The target was an ALF repeat-containing protein from Streptomyces tauricus.

Target sequence: MPAPPSAAASTTNSTATLDDDEDELNDLRVAIAQLISLPQAGSEVEEKGRAALHGTVEDMRAFLDTGYRLAQAQDDRVALAQLHSKPDTSPELKEAVRAILRTSDPEEMRWFLEVGQYEVDQ

Starting minibinder sequence: QVSYQRLMSLIVNTFFEEADLESDAEVDETLEGISRTLRRAEREFGFDAATGSGGSRSRRAVARFVEEEARARR

Backbone model:
């Protein structure tokens, strides 16, 4: 008569904390996947976001806390350089892009790509 | 293998990280250096902007080329 090794799940008390950690892990993964999927995501967001998804919870938190902002700023700089290089970009728009790139402030670059560029007489 | 989009990201961000952007002229010089370096990388490594095809060299080799171009521009 084989006795099932009921090996007391001496880990039962950690089950509640594991469920909370698993929920947090899944929430972090979903948030990162959403950022990678945004239309503005370029090579840096994609690479750093995927690295975080393959990393630890701490890697995922670091990406959401600061890494995304920096990665997106790098992708936005590329988009602004591309906008500046386009033959159709007016001299006024080129000047505005130069001013944004001079400071390279992440929030200002993001705002310009979403809103500011369309307010220049183009 | 390095994609065309990765090449663009590498060039743009390397040049701006190393640039001293105190004036509009320095921003313009940085942008011109980016354009020149992109054309050189396309020839040197065989990138194709139209198809987005990657180059023939490793990511490290491309990164070294870009870093050297950024420093030489100064």
């Amino acid at each position: 008569m084989p006795a099932p090794p009921s090996a007391a799940a001496s880990t039962t008390n950690s089950t509640a904390t594991l469920d909370d950690d698993e929920d947090e892990l899944n929430d972090l993964r979903v948030a990162i996947a959403q950022l990678i999927s945004l239309p503005q995501a370029g090579s840096e967001v994609e690479e750093k976001g995927r690295a975080a998804l393959h990393g630890t919870v701490e890697d995922m938190r670091a990406f959401l806390d600061t890494g995304y902002r920096l990665a997106q700023a790098q992708d936005d700089r590329v988009a602004l350089a591309q906008l500046h290089s386009k033959p159709d970009t007016s001299p006024e728009l080129k000047e505005a892009v130069r001013a944004i790139l001079r400071t390279s402030d992440p929030e200002e670059m993001r705002w310009f790509l979403e809103v500011g560029q369309y307010e220049v007489d183009q | 293998q390095v994609s065309y989009q990765r090449l663009m990201s590498l060039i743009v961000n390397t040049f701006f990280e190393e640039a001293d952007l105190e004036s509009d002229a320095e921003v313009d010089e940085t942008l011109e250096g980016i354009s020149r370096t992109l054309r050189r990388a396309e020839r040197e490594f065989g990138f194709d902007a139209a198809t987005g095809s990657g180059g023939s060299r490793s990511r490290r080799a491309v990164a070294r080329f870009v870093e050297e171009e950024a420093r030489a521009r100064r």

Every structure and binding outcome here was predicted by computer, and none was measured.

## Trial 1: E22D and V27A

We begin with a pair of edits, E22D and V27A. The binder's Glu22, in a loop, hydrogen-bonded through its backbone to target Arg102, while Val27, on helix 2, rested against target Arg98 and Arg102. Together, the edits were expected to weaken binding greatly. The variant could not be placed reliably on the target, so there were no new contacts to read. Shrinking Val27 may have removed useful packing, though the edits' effects could not be separated.

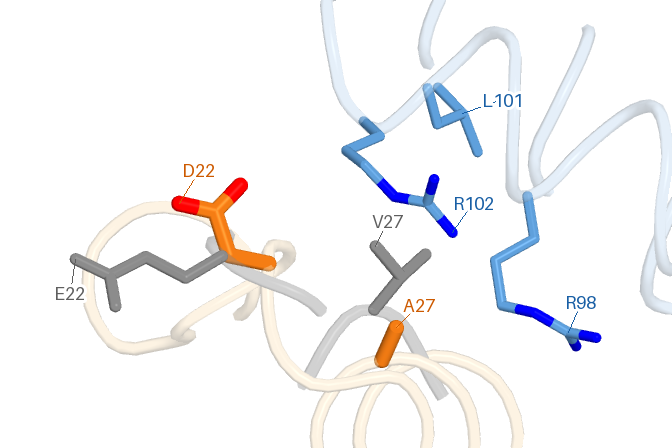
V27A and E22D, with old side chains in gray, new ones in orange, and target Arg98, Leu101 and Arg102 in blue. These views use one predicted model apiece and draw its polar contacts as dashes; a bond that most other predictions lack is treated as absent in the text.

## Trial 2: S35F

S35F put an aromatic ring on binder helix 2, where serine had made no lasting contact with the target. The binding outlook was likely neutral. Phe35 did reach target Ala81 and Ser85, but that extra contact apparently added little, and the edit was not kept.

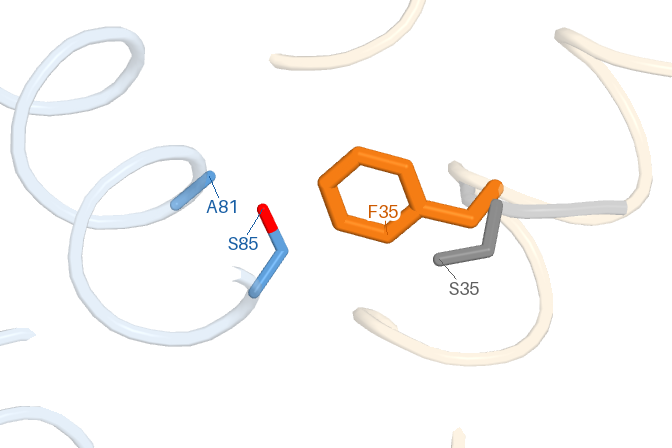
S35F beside target Ala81 and Ser85.

## Trial 3: L21I and L31V

Next came L21I and L31V. The binder's loop residue Leu21 lay against target Arg102, and Leu31, on helix 2, nestled among target Ala81, His84 and Leu101. Judged against the running best, this variant's predicted hold was far looser. No trustworthy bound arrangement emerged. Both replacements were still hydrophobic, which suggests that leucine's reach or shape mattered in at least one place.

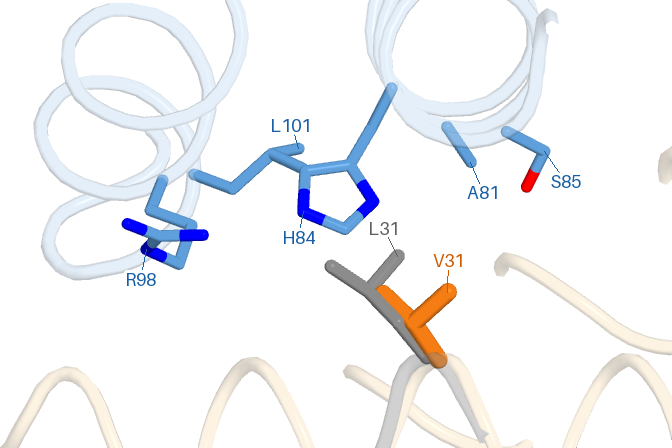
L31V with target Ala81, His84, Ser85, Arg98 and Leu101.

## Trial 4: Q5A and E17D

Now turn to binder helix 1, for Q5A and E17D. Gln5 only grazed target Ser43, Val78 and Gln82, whereas Glu17 formed a salt bridge with target Arg77. As for this pair, the binder ended up with better predicted binding, and both edits entered the running best. Ala5 just brushed Ser43, and Asp17 kept the bridge. A shorter acid may pay less for being held still, but the contacts did not reveal which edit helped.

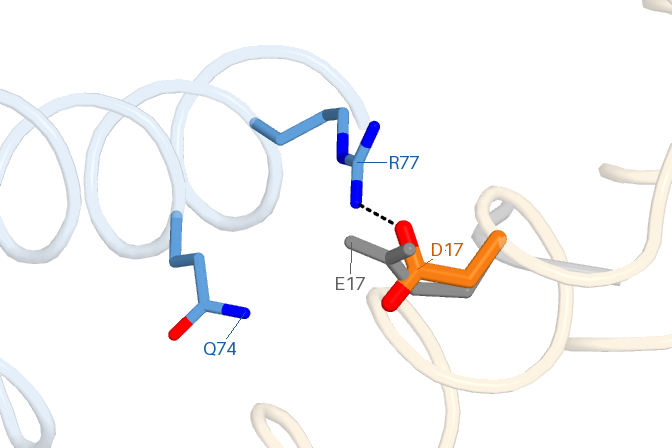
E17D with target Gln74 and Arg77.

## Trial 5: R6E and D17E

R6E reversed the charge of the binder's Arg6, which formed salt bridges from helix 1 to target Glu44 and Glu47. D17E lengthened the acid paired with target Arg77. Binding was computed for the combination, which hurt it. Neither new glutamate made a bridge: Glu6 only skimmed target Ser43, and Glu17 target Gln74. An acid facing acids was a plausible cause, although undoing E17D may have contributed.

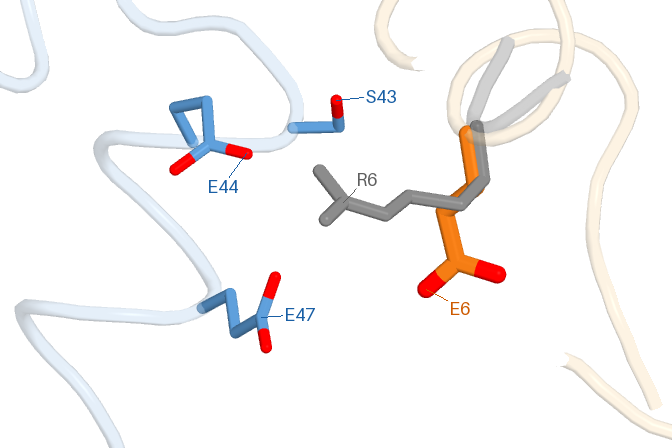
R6E with target Ser43, Glu44 and Glu47.

## Trial 6: R39E

Consider R39E, another charge reversal, at a position on binder helix 2 with no sustained target contact. In the predictions, it tended to leave binding alone. Glu39 did not engage the target either, which probably explains the indifference, and the running best kept its arginine.

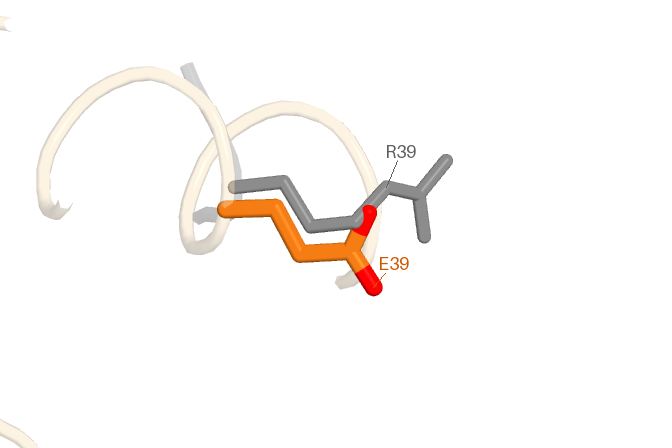
R39E, with no target residue near enough to draw.

## Trial 7: E26D and E44R

E26D and E44R changed the binder's own Glu26 and Glu44, both on helix 2 and neither in regular contact with the target. The pair was expected to improve binding, and it was carried forward. The new side chains found no steady partners either, and binder Asp24 actually lost its salt bridge to target Arg102. The contacts did not explain this gain; an effect on the helix or on overall charge is only a guess.

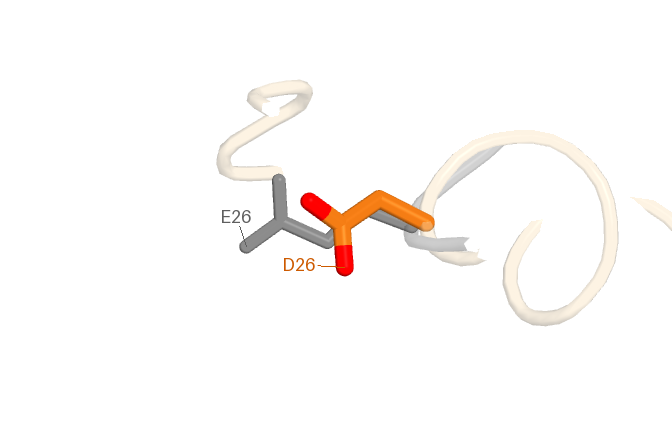
E26D, with no target residue within drawing range.

## Trial 8: V12T

V12T swapped a methyl group for a hydroxyl on binder helix 1, where Val12 sat against target Arg77, Val78 and Ala81. The predicted outlook for binding was positive, and the edit joined the running best. Of those partners, Thr12 retained only Val78, and a hydrogen bond from binder Ser9 to target Glu44 disappeared. So the gain came with less contact. Perhaps a small polar group was more comfortable beside the charged Arg77.

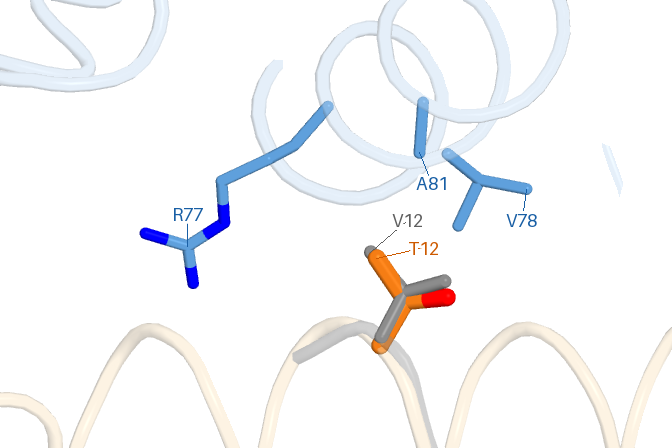
V12T with target Arg77, Val78 and Ala81.

## Trial 9: D17F

D17F replaced the helix 1 aspartate that paired with target Arg77. Compared with the running best, the variant's modelled grip was looser. Phe17 found no stable contact. Elsewhere, binder Thr12 settled against Arg77, while binder Arg6 stopped packing against target Glu47. A ring can stack on arginine, but this one did not, and the missing salt bridge was the likely cost.

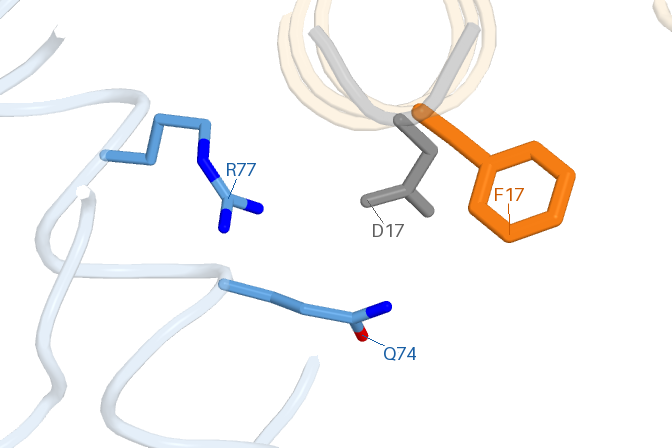
D17F with target Gln74 and Arg77.

## Trial 10: A5L and T12V

A5L and T12V made binder helix 1 more hydrophobic. Ala5 had scarcely reached target Ser43, and Thr12 had leaned on target Val78. As for these edits, the binder ended up binding worse in the prediction. Leu5 pressed against Ser43 and Val12 regained target Arg77 and Ala81, but binder Arg6 and Val27 lost packing with target Glu47 and Leu101, respectively. That fitted the earlier preference for threonine, though Leu5 could have shared the blame.

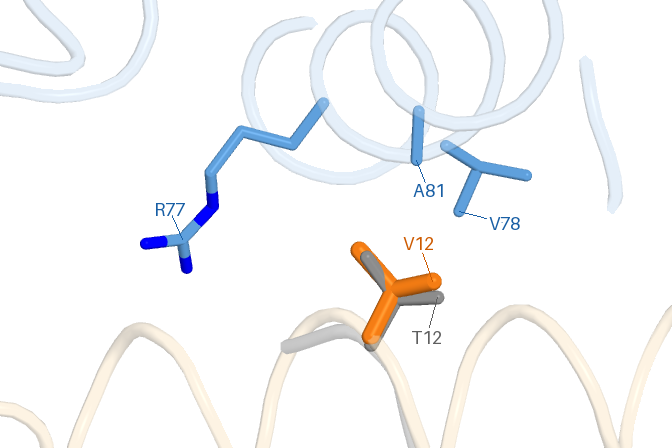
T12V with target Arg77, Val78 and Ala81.

## Trial 11: R6I and N13H

Staying on binder helix 1, take R6I and N13H. Arg6 bridged to target Glu44 and Glu47, close to the target's like-charged Lys48. Asn13 lay against target Gln74, hydrogen-bonding to its backbone and to target Arg77. Binding was modelled for the pair, which hurt it badly. Ile6 merely grazed target Ser43. His13 still touched and hydrogen-bonded to Gln74 but lacked the bond to Arg77, and binder Val27 slipped off target Leu101. Lost polar contacts at either edited position could have been responsible.

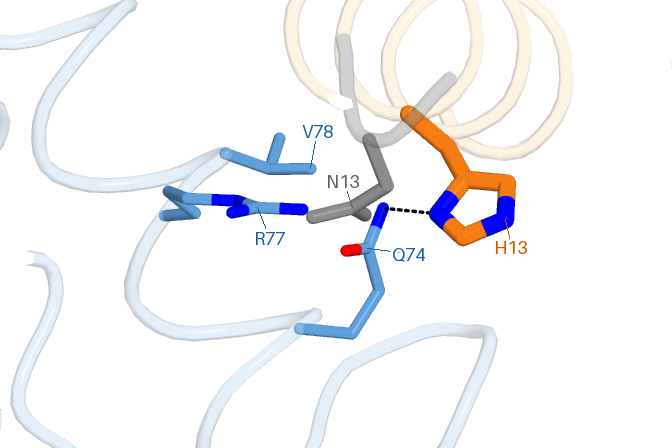
N13H with target Gln74, Arg77 and Val78.

## Trial 12: N13G

Now consider N13G alone, which removed the binder side chain linking target Gln74 and Arg77. It tended to make computed binding much worse. Gly13 hardly reached either residue, and binder Asp28 lost its packing against target Arg98. New hydrogen bonds, from binder Arg6 to target Ser43 and binder Ser9 to Gln74, did not compensate. This single edit pointed to the value of asparagine's amide, although glycine may also have loosened the helix.

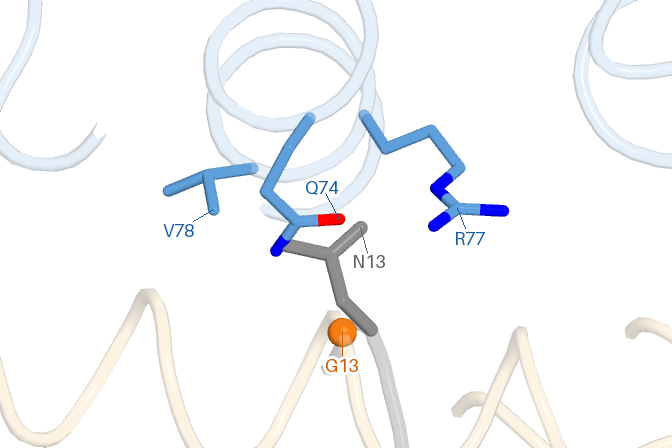
N13G with target Gln74, Arg77 and Val78.

## Trial 13: E22D and D28N

Here E22D came with D28N. The binder's loop residue Glu22 by now only brushed target Arg102, while Asp28, on helix 2, lay against target Arg98 in a salt bridge. The edits were expected to leave binding about as it was, and neither was kept. Asn28 stayed against Arg98 without the bridge, and the backbones of binder Leu21 and Asp22 hydrogen-bonded to Arg102. Notice that binder Asp24 took up a bridge to Arg98, which may have covered the loss.

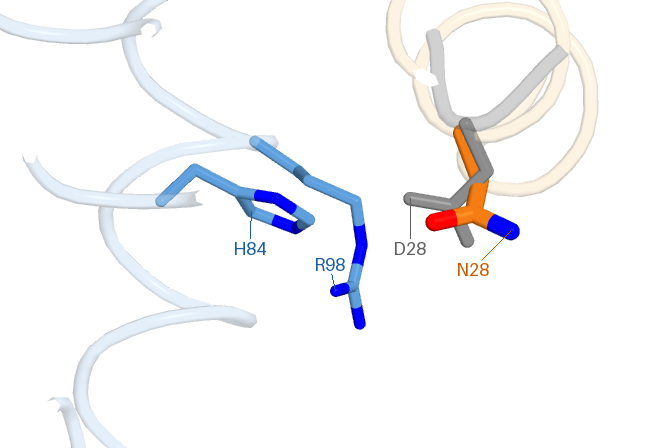
D28N with target His84 and Arg98.

## Trial 14: D24H and R59V

D24H altered a residue on binder helix 2 that rested on target Arg98, and R59V replaced the helix 3 arginine that bridged to target Glu47. The computed binding outlook was strongly negative. His24 made only glancing contact with target Arg102, and Val59 had no lasting partner. Binder Arg6 also lost its bridge to target Glu44, and binder Asn13 its bond to the backbone of target Gln74. Arg59 may have steadied that side of the interface, but neither edit was tried alone.

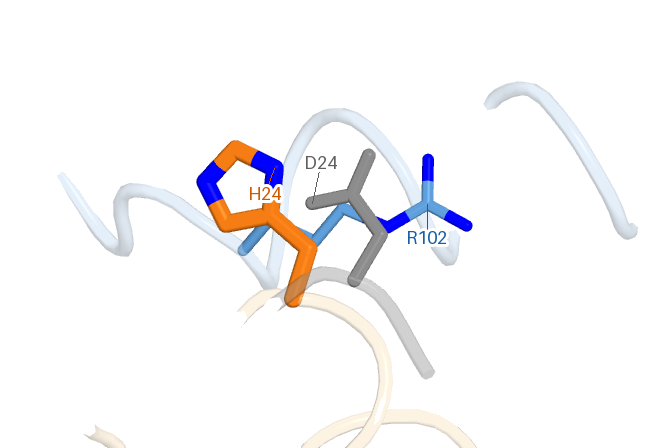
D24H near target Arg102, with the old binder overlaid on the new pose.

## Trial 15: R6E and V27I

R6E again put an acid where binder Arg6 paired with target Glu44 and Glu47. With it, V27I enlarged the helix 2 valine tucked against target Arg98, Leu101 and Arg102. Judged against the running best, the predicted hold was much looser. Glu6 only skimmed target Ser43. Ile27 kept Arg98 and Leu101, but both it and binder Leu21 lost their packing with Arg102. Charge repulsion was again a likely factor, and isoleucine's bulk may have added to the damage.

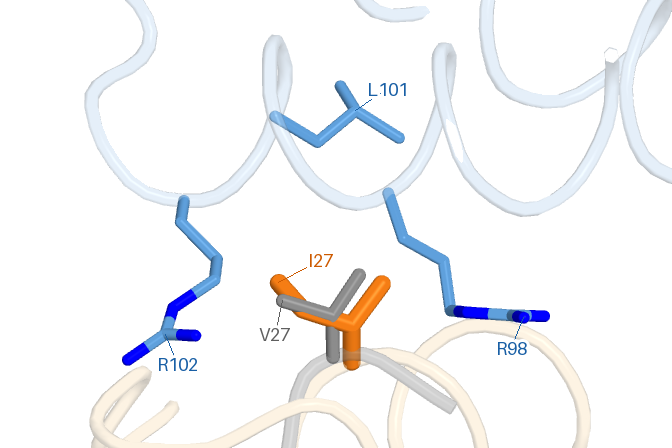
V27I with target Arg98, Leu101 and Arg102.

## Trial 16: D28T

D28T removed the charge from the binder's Asp28, the salt-bridge partner of target Arg98. As for this edit, the binder ended up with about the same predicted binding, so the running best stood. Thr28 hydrogen-bonded to Arg98, and binder Asp24 once more supplied a bridge. It seemed that either acid could serve that arginine.

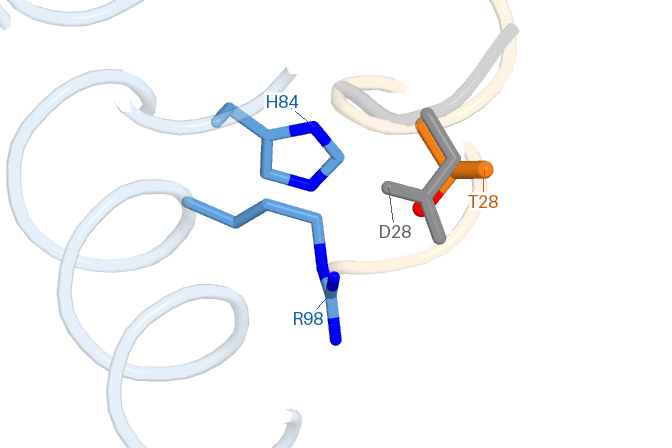
D28T with target His84 and Arg98.

## The overall design and its lessons

The overall best was the design from trial 8, carrying Q5A, V12T, E17D, E26D and E44R. It was predicted to bind far better than the start, and its interface was modelled with confidence.

Final sequence: QVSYARLMSLITNTFFDEADLESDADVDETLEGISRTLRRAERRFGFDAATGSGGSRSRRAVARFVEEEARARR

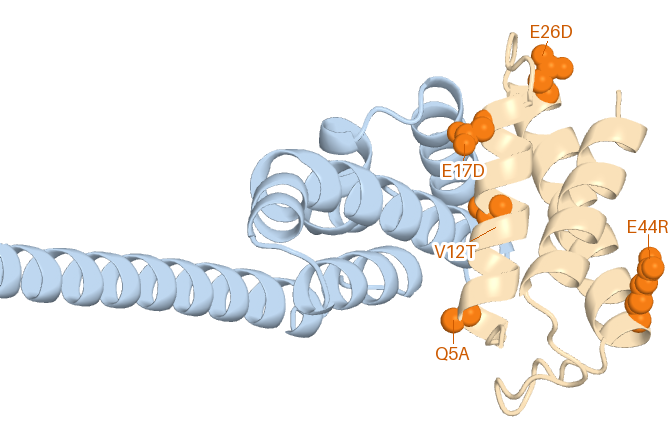
The whole final complex, with the target in pale blue, the binder in pale orange, and side chains changed from the start as orange spheres.

So what did this target want? On binder helix 1, the predictions favored asparagine at 13 to hydrogen-bond with target Gln74 and Arg77, aspartate at 17 to pair with Arg77, and threonine over valine at 12, against target Val78. Single edits supported each of those choices. Binder Met8 and Phe16 supplied hydrophobic packing but were never varied.

On the less direct evidence of paired edits, the predictions favored arginines at binder positions 6 and 59, facing the target's acidic patch of Glu44 and Glu47. They also favored keeping binder Leu21, Val27 and Leu31 against the target surface around Arg98, Leu101 and Arg102. Binder position 28 tolerated neutral polar side chains with Asp24 nearby, and positions 35 and 39 accepted the changes tried.

The predictions argued against an acid or a hydrophobe at binder position 6, glycine at 13 and phenylalanine at 17, and urged caution in reshaping the leucines and valine. Above all, they favored preserving matched charges and hydrogen bonds over simply adding hydrophobic contact.